Biochemist: The binder covers a strand and the neighbouring helices of a tyrosine specific protein phosphatase domain-containing protein from an unclassified Paenibacillus.

The target sequence is: MSFMASGEFDKMGKPGDVLTAANRDMVDSPSAYVKLFDMMLDPASAALVQHCTAGKDRTGLGSALMLLTLGVPKESVMQDFLLSNKYREAYNKAAVDAMVKQFNLTDENAIEVIKALMDVRPEYINAAFDEMAKKYGSIQGFLEKGLGLSKDEQAKLKRMYLE

The starting design, a 92-residue minibinder, is: GNYFSLDAYVIGRNYKDVEERLRRVEPRLREIARKLREARGDKERIKEVIREFERVMREAGIAVFNEDEDEDYYPEGGPIELNIEPIPVRRQ

Folding the sequences together gives this model.
Amino acid sequence: MSFMASGEFDKMGKPGDVLTAANRDMVDSPSAYVKLFDMMLDPASAALVQHCTAGKDRTGLGSALMLLTLGVPKESVMQDFLLSNKYREAYNKAAVDAMVKQFNLTDENAIEVIKALMDVRPEYINAAFDEMAKKYGSIQGFLEKGLGLSKDEQAKLKRMYLE
Amino acid sequence: GNYFSLDAYVIGRNYKDVEERLRRVEPRLREIARKLREARGDKERIKEVIREFERVMREAGIAVFNEDEDEDYYPEGGPIELNIEPIPVRRQ
């Protein structure tokens, strides 16, 4: 994010590279999500909010993981993930326009990098899913081994949230 | 334009209950959204408003998980938008 603040968009790779890599990194270092699910399993809470000011991507993956543990199909999880674009459309356009103006940008790659940073894109969450499969054999393998969520705990979450 | 947003996703055991909890604090959430837009890269003010958001969530009976911890990289003067999405989970 510091390169975005300084206008150094050429140091951010190709459009989408930053957030694609970020999603893989969150799978590789999942401790925050372990803590998130510890809170979800806590019977004292009827509801939970997760929030992020550094970018929608940590929160988006967290939401996707919560839905996956509740048995929501991967396709529906993708649809929910992408739904943020509809709610963010006006904000994203205004942010892109403002940054183009602020940094006097004419380079198409820089503009596309900014658009990709403001977007939620399938390749972002697919990079996370691919990393889960690579390191743990499957999404379910990641839930069990990466997050430490036993099948019994997943069943508990379903009882808490679906019943 | 907005370079950043406070993105908040709310999941609860009962979706209608989540909506009711959010409705009870809606005027305070609107005030928080205004304060975030006005903070405009003032790091200490932004942190203060986020703590207020967390307090309002807890008062509504919503447990808070902050994914950012104490990271400090809001260098721009652009407004921050509050985005709250209740996660639709169907009860069976």
């Amino acid at each position: 994010m510091s390169f975005m603040a300084s206008g150094e968009f050429d140091k951010m790779g190709k459009p989408g590279d930053v957030l694609t890599a970020a999603n893989r990194d969150m799978v590789d270092s999942p401790s925050a999500y372990v803590k998130l699910f510890d809170m979800m399993l806590d019977p004292a809470s009827a509801a939970l909010v997760q929030h992020c000011t550094a970018g929608k991507d940590r929160t988006g993956l967290g939401s996707a993981l919560m839905l996956l543990t509740l048995g929501v199909p991967k396709e529906s999880v993708m649809q929910d993930f992408l739904l943020s674009n509809k709610y963010r459309e006006a904000y994203n356009k205004a942010a892109v326009d403002a940054m183009v103006k602020q940094f006097n940008l004419t380079d198409e790659n820089a503009i596309e990098v900014i658009k990709a940073l403001m977007d939620v894109r399938p390749e972002y969450i697919n990079a996370a899913f691919d990393e889960m499969a690579k390191k743990y054999g499957s999404i379910q393998g990641f839930l069990e081994k990466g997050l430490g969520l036993s099948k019994d705990e997943q069943a508990k979450l379903k009882r808490m949230y679906l019943e | 334009g907005n370079y950043f947003s406070l993105d908040a996703y709310v999941i609860g055991r009962n979706y209608k209950d989540v909506e009711e909890r959010l409705r009870r604090v809606e005027p305070r959430l609107r005030e928080i959204a205004r304060k975030l837009r006005e903070a405009r890269g003032d790091k200490e003010r932004i942190k203060e408003v986020i703590r207020e958001f967390e307090r309002v969530m807890r008062e509504a009976g919503i447990a808070v998980f902050n994914e950012d911890e104490d990271e400090d990289y809001y260098p721009e003067g652009g407004p921050i938008e509050l985005n709250i999405e209740p996660i639709p989970v169907r009860r069976q």

How do they fit together?

Structural biologist: The binder's first and second strands both make backbone hydrogen bonds with the target strand running from A47 to C52, while side chains reach out to the helices. Every structure and binding change here is computed, not measured at the bench.

Biochemist: Does F65I leave predicted binding unchanged?

Structural biologist: Yes, essentially, so the starting design remains the running best. F65, on the binder's second strand, lies against target A32, K35, L36, M39 and Q50. The smaller isoleucine gives up A32 and K35 but keeps the rest, along with the backbone hydrogen bonds to target V49 and H51. The aromatic ring appears dispensable.

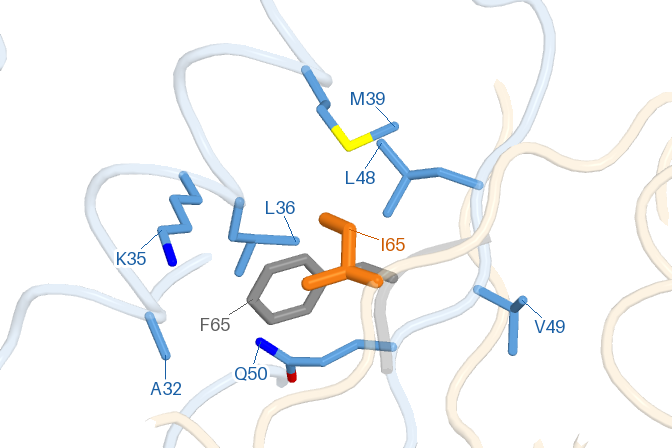
F65I with target A32, K35, L36 and M39, showing the old side chain in gray, the new one in orange and target residues in blue. Dashes in these pictures mark polar contacts in a single prediction; some don't hold up in repeat predictions, and the text doesn't count them.

Biochemist: Does D7E undermine what the running best already does well?

Structural biologist: No, it keeps pace in the prediction, and D7 stays. On the binder's first strand, either acid forms a salt bridge with target R88, touches K56 and pairs with the backbone of C52. There seems to be room for the longer side chain, but no advantage.

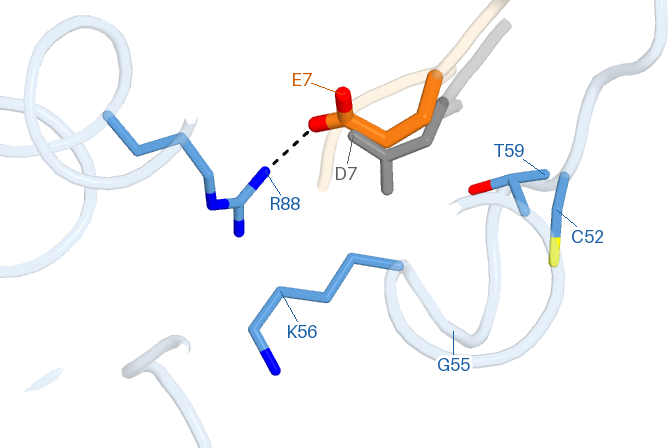
D7E with target C52, K56 and R88.

Biochemist: Should I expect R13G to leave binding intact, or change it?

Structural biologist: Expect a change, much for the worse. From a binder loop, R13 hydrogen-bonds to the backbone of target P43 and rests against A46, M160 and Y161. Glycine retains only the backbone pairing with A46. The long side chain probably anchors this loop, and glycine's flexibility may add to the cost.

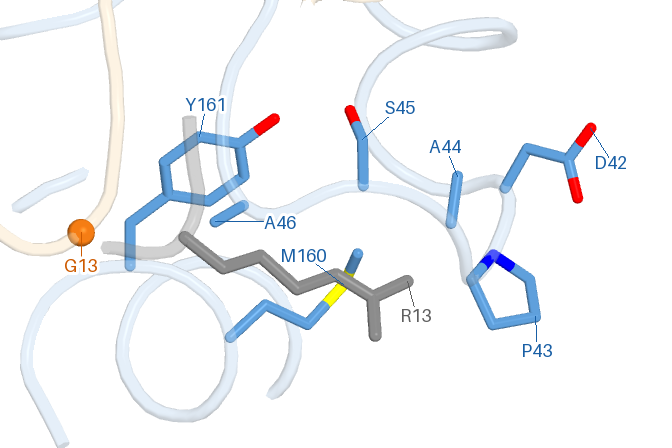
R13G with target P43, A46, M160 and Y161.

Biochemist: How does F65M compare with the running best in predicted affinity?

Structural biologist: It matches closely and is not adopted. Methionine keeps phenylalanine's backbone bonds and its contacts with target A32, K35, M39 and Q50, losing L36. A flexible hydrophobic chain evidently serves about as well as the ring.

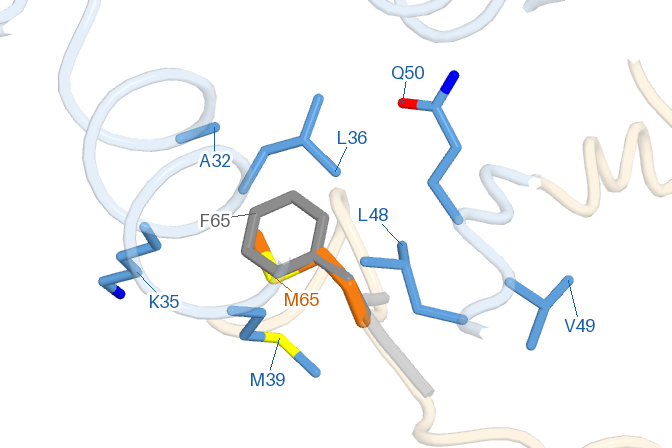
F65M with target A32, K35, L36, M39 and Q50.

Biochemist: Is modelled binding enhanced by A63P?

Structural biologist: No, it is diminished. A63, on the binder's second strand, makes backbone hydrogen bonds with target A47 and V49. Proline has no amide hydrogen to donate, and the bond to A47 disappears, which likely weakens the strand pairing.

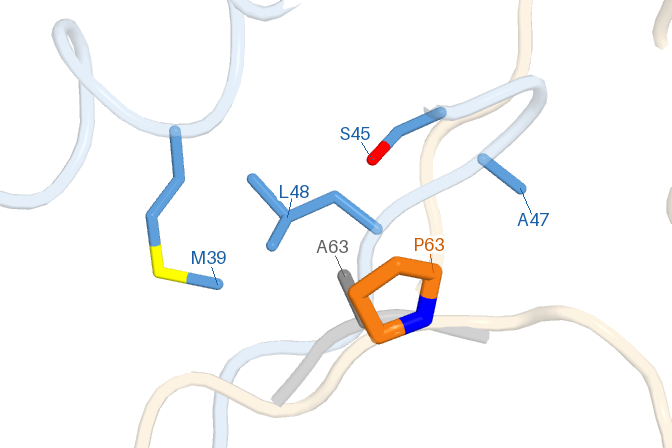
A63P with target A47 and L48.

Biochemist: Does F65D leave binding unchanged?

Structural biologist: Yes, the prediction is about level, and F65 stays. Aspartate still touches target L36 and M39, but loses A32, K35, Q50 and the backbone bond to H51. The contacts do not explain why that costs so little. Given isoleucine and methionine too, this position looks permissive.

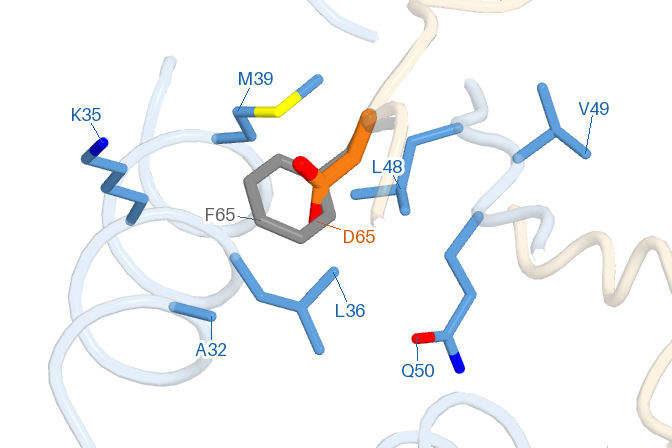
F65D with target K35, L36, M39 and Q50.

Biochemist: Does Y9R undermine the running best?

Structural biologist: No, it builds on it, with better predicted binding, and becomes the new running best. Y9, on the binder's first strand, touches target T59 and S63 and hydrogen-bonds to S84. Arginine keeps S63 and the backbone pairing with Q50, and trades the others for a salt bridge with target D80. Reaching that acid with a positive charge plausibly accounts for the gain.

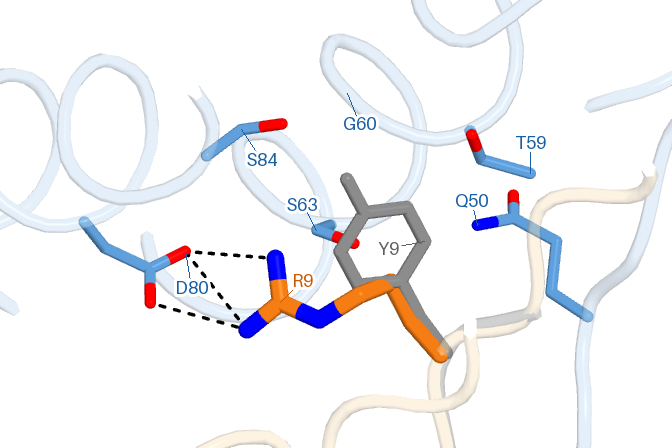
Y9R with target T59, S63, D80 and S84.

Biochemist: Should I expect binding to stay intact with A8K, or to change?

Structural biologist: Expect it to become far worse. Binder A8 sits against target H51. Lysine adds a hydrogen bond to that histidine, but binder L6 loses its contact with H51, and binder D7 loses both K56 and its backbone bond to C52. The long side chain probably crowds the strand out of position, outweighing the new bond.

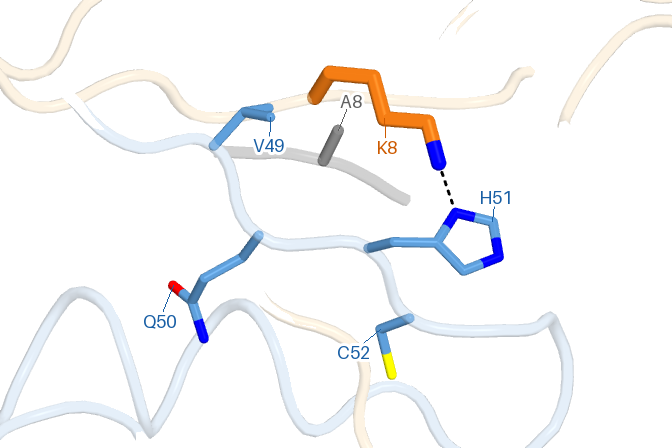
A8K with target H51 and C52.

Biochemist: How does the predicted affinity of P75A compare with the running best?

Structural biologist: It is a close match, so P75 stays. Neither proline nor alanine makes lasting contact with the target from this binder loop. Nearby, binder Y73 comes to touch target T53, with no evident benefit.

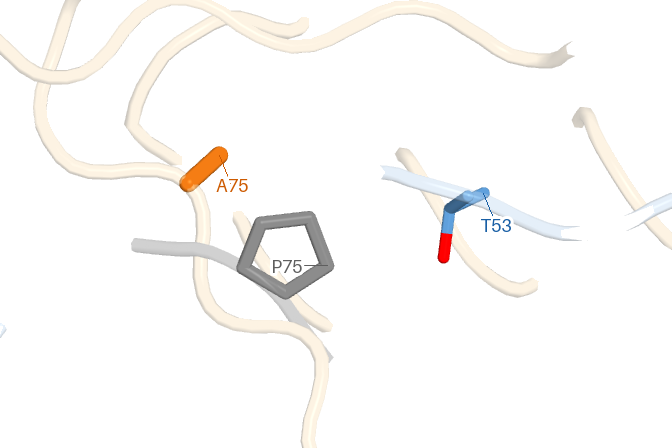
P75A with target T53.

Biochemist: Does E67W enhance binding?

Structural biologist: Yes, in the prediction, and it joins R9 in the running best. E67, in the loop after the binder's second strand, touches target Q50, H51, C52 and R58. Tryptophan keeps the backbone bond to H51, hydrogen-bonds to Q50 and extends the packing to A32 and Y33. Its broad ring seems to fill this site better, although binder F65 loses touch with A32.

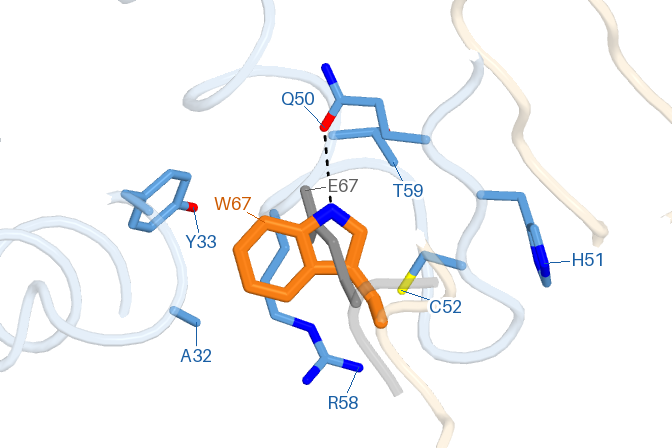
E67W with target A32, Y33, Q50, H51, C52 and R58.

Biochemist: Is predicted binding unchanged by E85Q?

Structural biologist: Yes, near enough, and it is not carried forward. E85, on the binder's third strand, only grazes target S84 and Y87 in the running best. Glutamine hydrogen-bonds to S84 and settles against Y87. A polar bond like this may do little more than replace one to water.

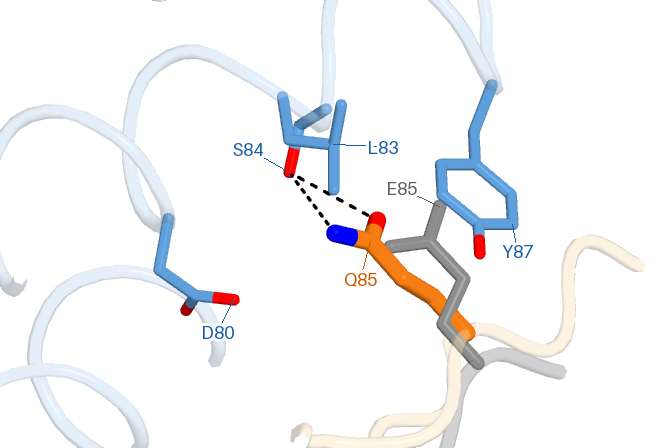
E85Q with target S84 and Y87.

Biochemist: Does V64L undermine what the running best does well?

Structural biologist: No, modelled binding keeps pace, and V64 stays. Valine and leucine both rest on target V49 from the binder's second strand, so the extra bulk finds no new partner.

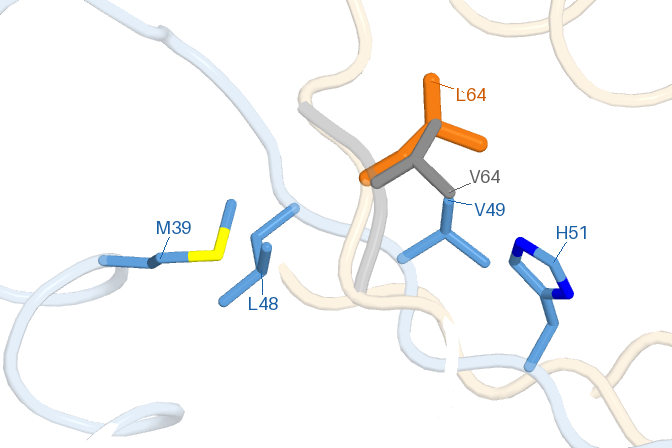
V64L with target V49 and nearby L48 and H51.

Biochemist: Should I expect I11D to preserve binding, or alter it?

Structural biologist: Expect a large drop. I11, on the binder's first strand, nestles against target M66 and Y161. Aspartate keeps M66 and the backbone pairing with L48 but loses Y161, while binder I87 and V89 lose target L67 and L70. Putting a charge in this hydrophobic patch is probably costly and seems to unsettle the neighbouring packing.

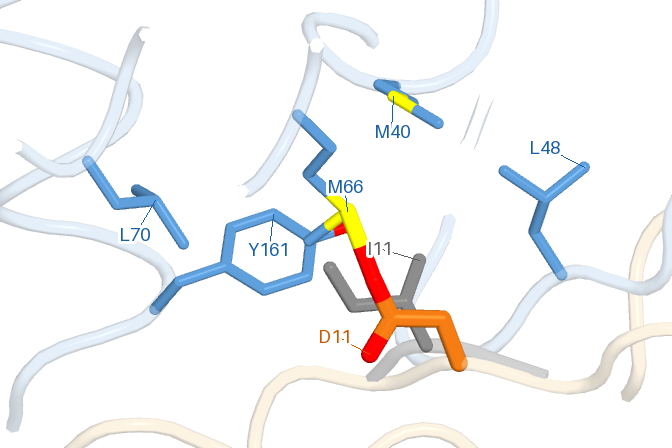
I11D with target L48, M66, L70 and Y161.

Biochemist: How does L6K compare with the running best in affinity?

Structural biologist: It is predicted to outperform it, and takes over as the running best. L6, on the binder's first strand, lies against target H51 and T53. Lysine retains that packing, adds C52, and hydrogen-bonds to H51 and T53. Its hydrocarbon stem can stand in for leucine while its amino group engages polar partners, which likely explains the gain.

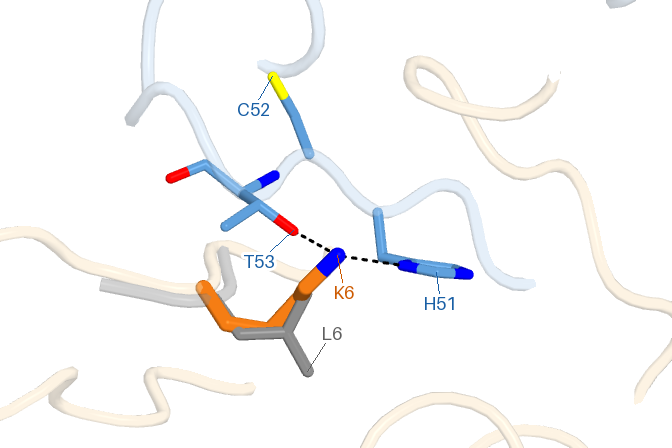
L6K with target H51, C52 and T53.

Biochemist: Is binding enhanced by S5T?

Structural biologist: No, the prediction is essentially unaltered, so S5 stays. On the binder's first strand, either residue hydrogen-bonds to target R88 and touches Y91. Threonine adds packing on R88 but loses serine's backbone hydrogen bond to Y91, perhaps an even trade.

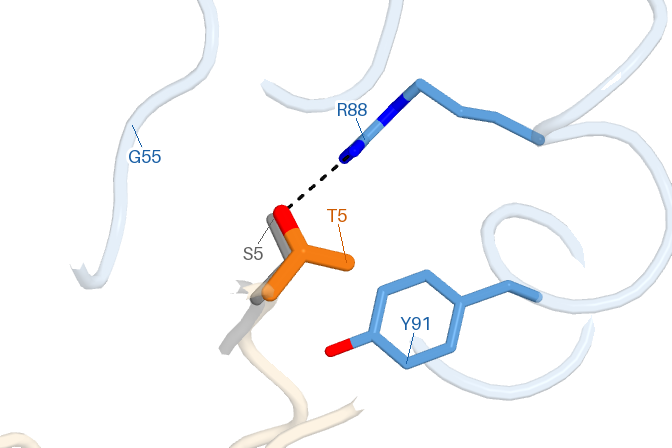
S5T with target R88 and Y91.

Biochemist: Does W67E leave binding unchanged?

Structural biologist: No, predicted binding falls sharply, and W67 stays. The restored glutamate hydrogen-bonds to target Y33 and keeps C52 and the backbone bond to H51, but loses tryptophan's contacts with A32, Q50 and R58. Binder S5 also loses its bond to target R88. This supports the view that the large ring matters, now with K6 present too.

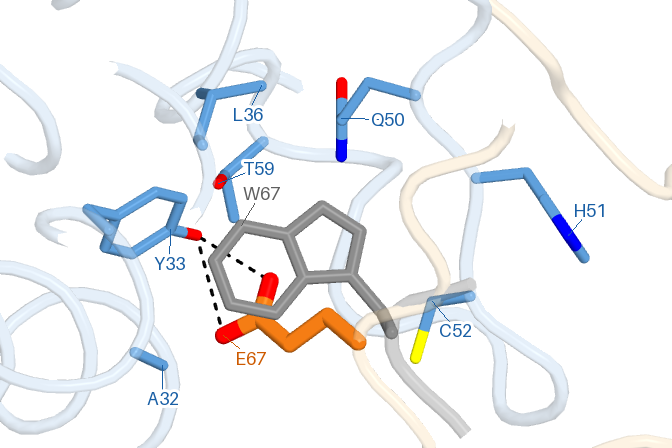
W67E with target A32, Y33, Q50, H51 and C52.

Biochemist: Does I11R undermine the running best?

Structural biologist: Yes, it is predicted to be far worse. Isoleucine fits against target L48, M66 and Y161, whereas the arginine design has no reliable placement on the target, so its contacts cannot be described. Taken with aspartate, this suggests that the patch tolerates neither charge.

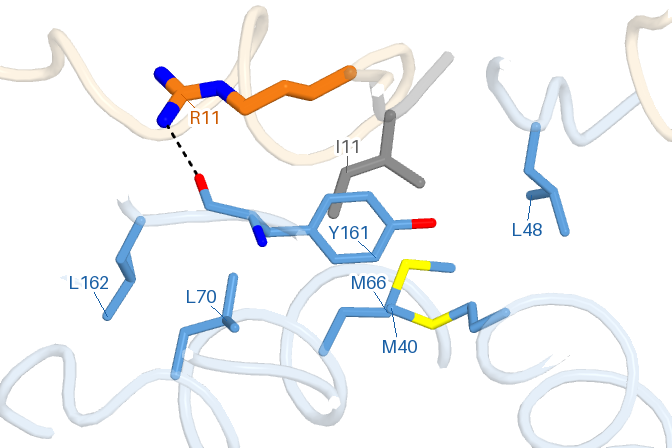
I11R with target L48, M66 and Y161.

Biochemist: Which design is best overall?

Structural biologist: The one carrying L6K, Y9R and E67W. It is predicted to bind far better than the starting design, and its interface is modelled with confidence.

Its sequence is: GNYFSKDARVIGRNYKDVEERLRRVEPRLREIARKLREARGDKERIKEVIREFERVMREAGIAVFNWDEDEDYYPEGGPIELNIEPIPVRRQ

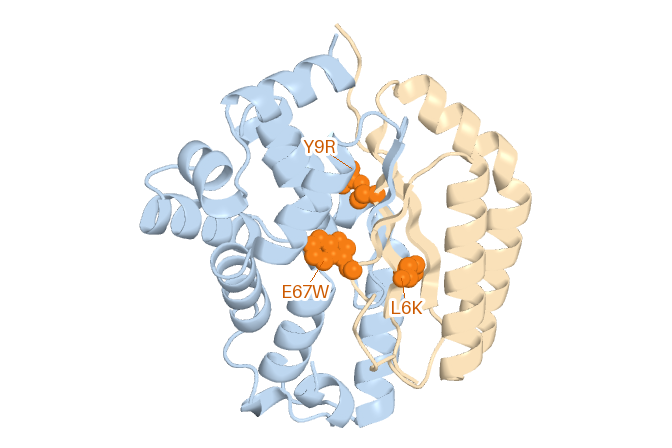
The whole final complex, with the target in pale blue, the binder in pale orange and the side chains that differ from the start as orange spheres.

Biochemist: So what does this target want from a binder?

Structural biologist: The predictions favor backbone pairing along target A47 to C52, supported by a few well-matched side chains. Binder position 11 suits a hydrophobic residue such as isoleucine, against target M66 and Y161, and position 13 an arginine reaching P43, M160 and Y161. They also favor lysine at binder position 6 for target H51 and T53, arginine at 9 for D80, and tryptophan at 67 for the site lined by A32, Y33, Q50 and R58. Either acid at 7 can meet target R88.

Binder positions 5, 64, 75 and 85 accept the substitutions tried without predicted gain, and 65 is tolerant despite its broad contact. The predictions argue against a charge at 11, glycine at 13, proline at 63, a return to glutamate at 67, and a long side chain such as lysine at 8, where the small alanine appears to let the strands sit close.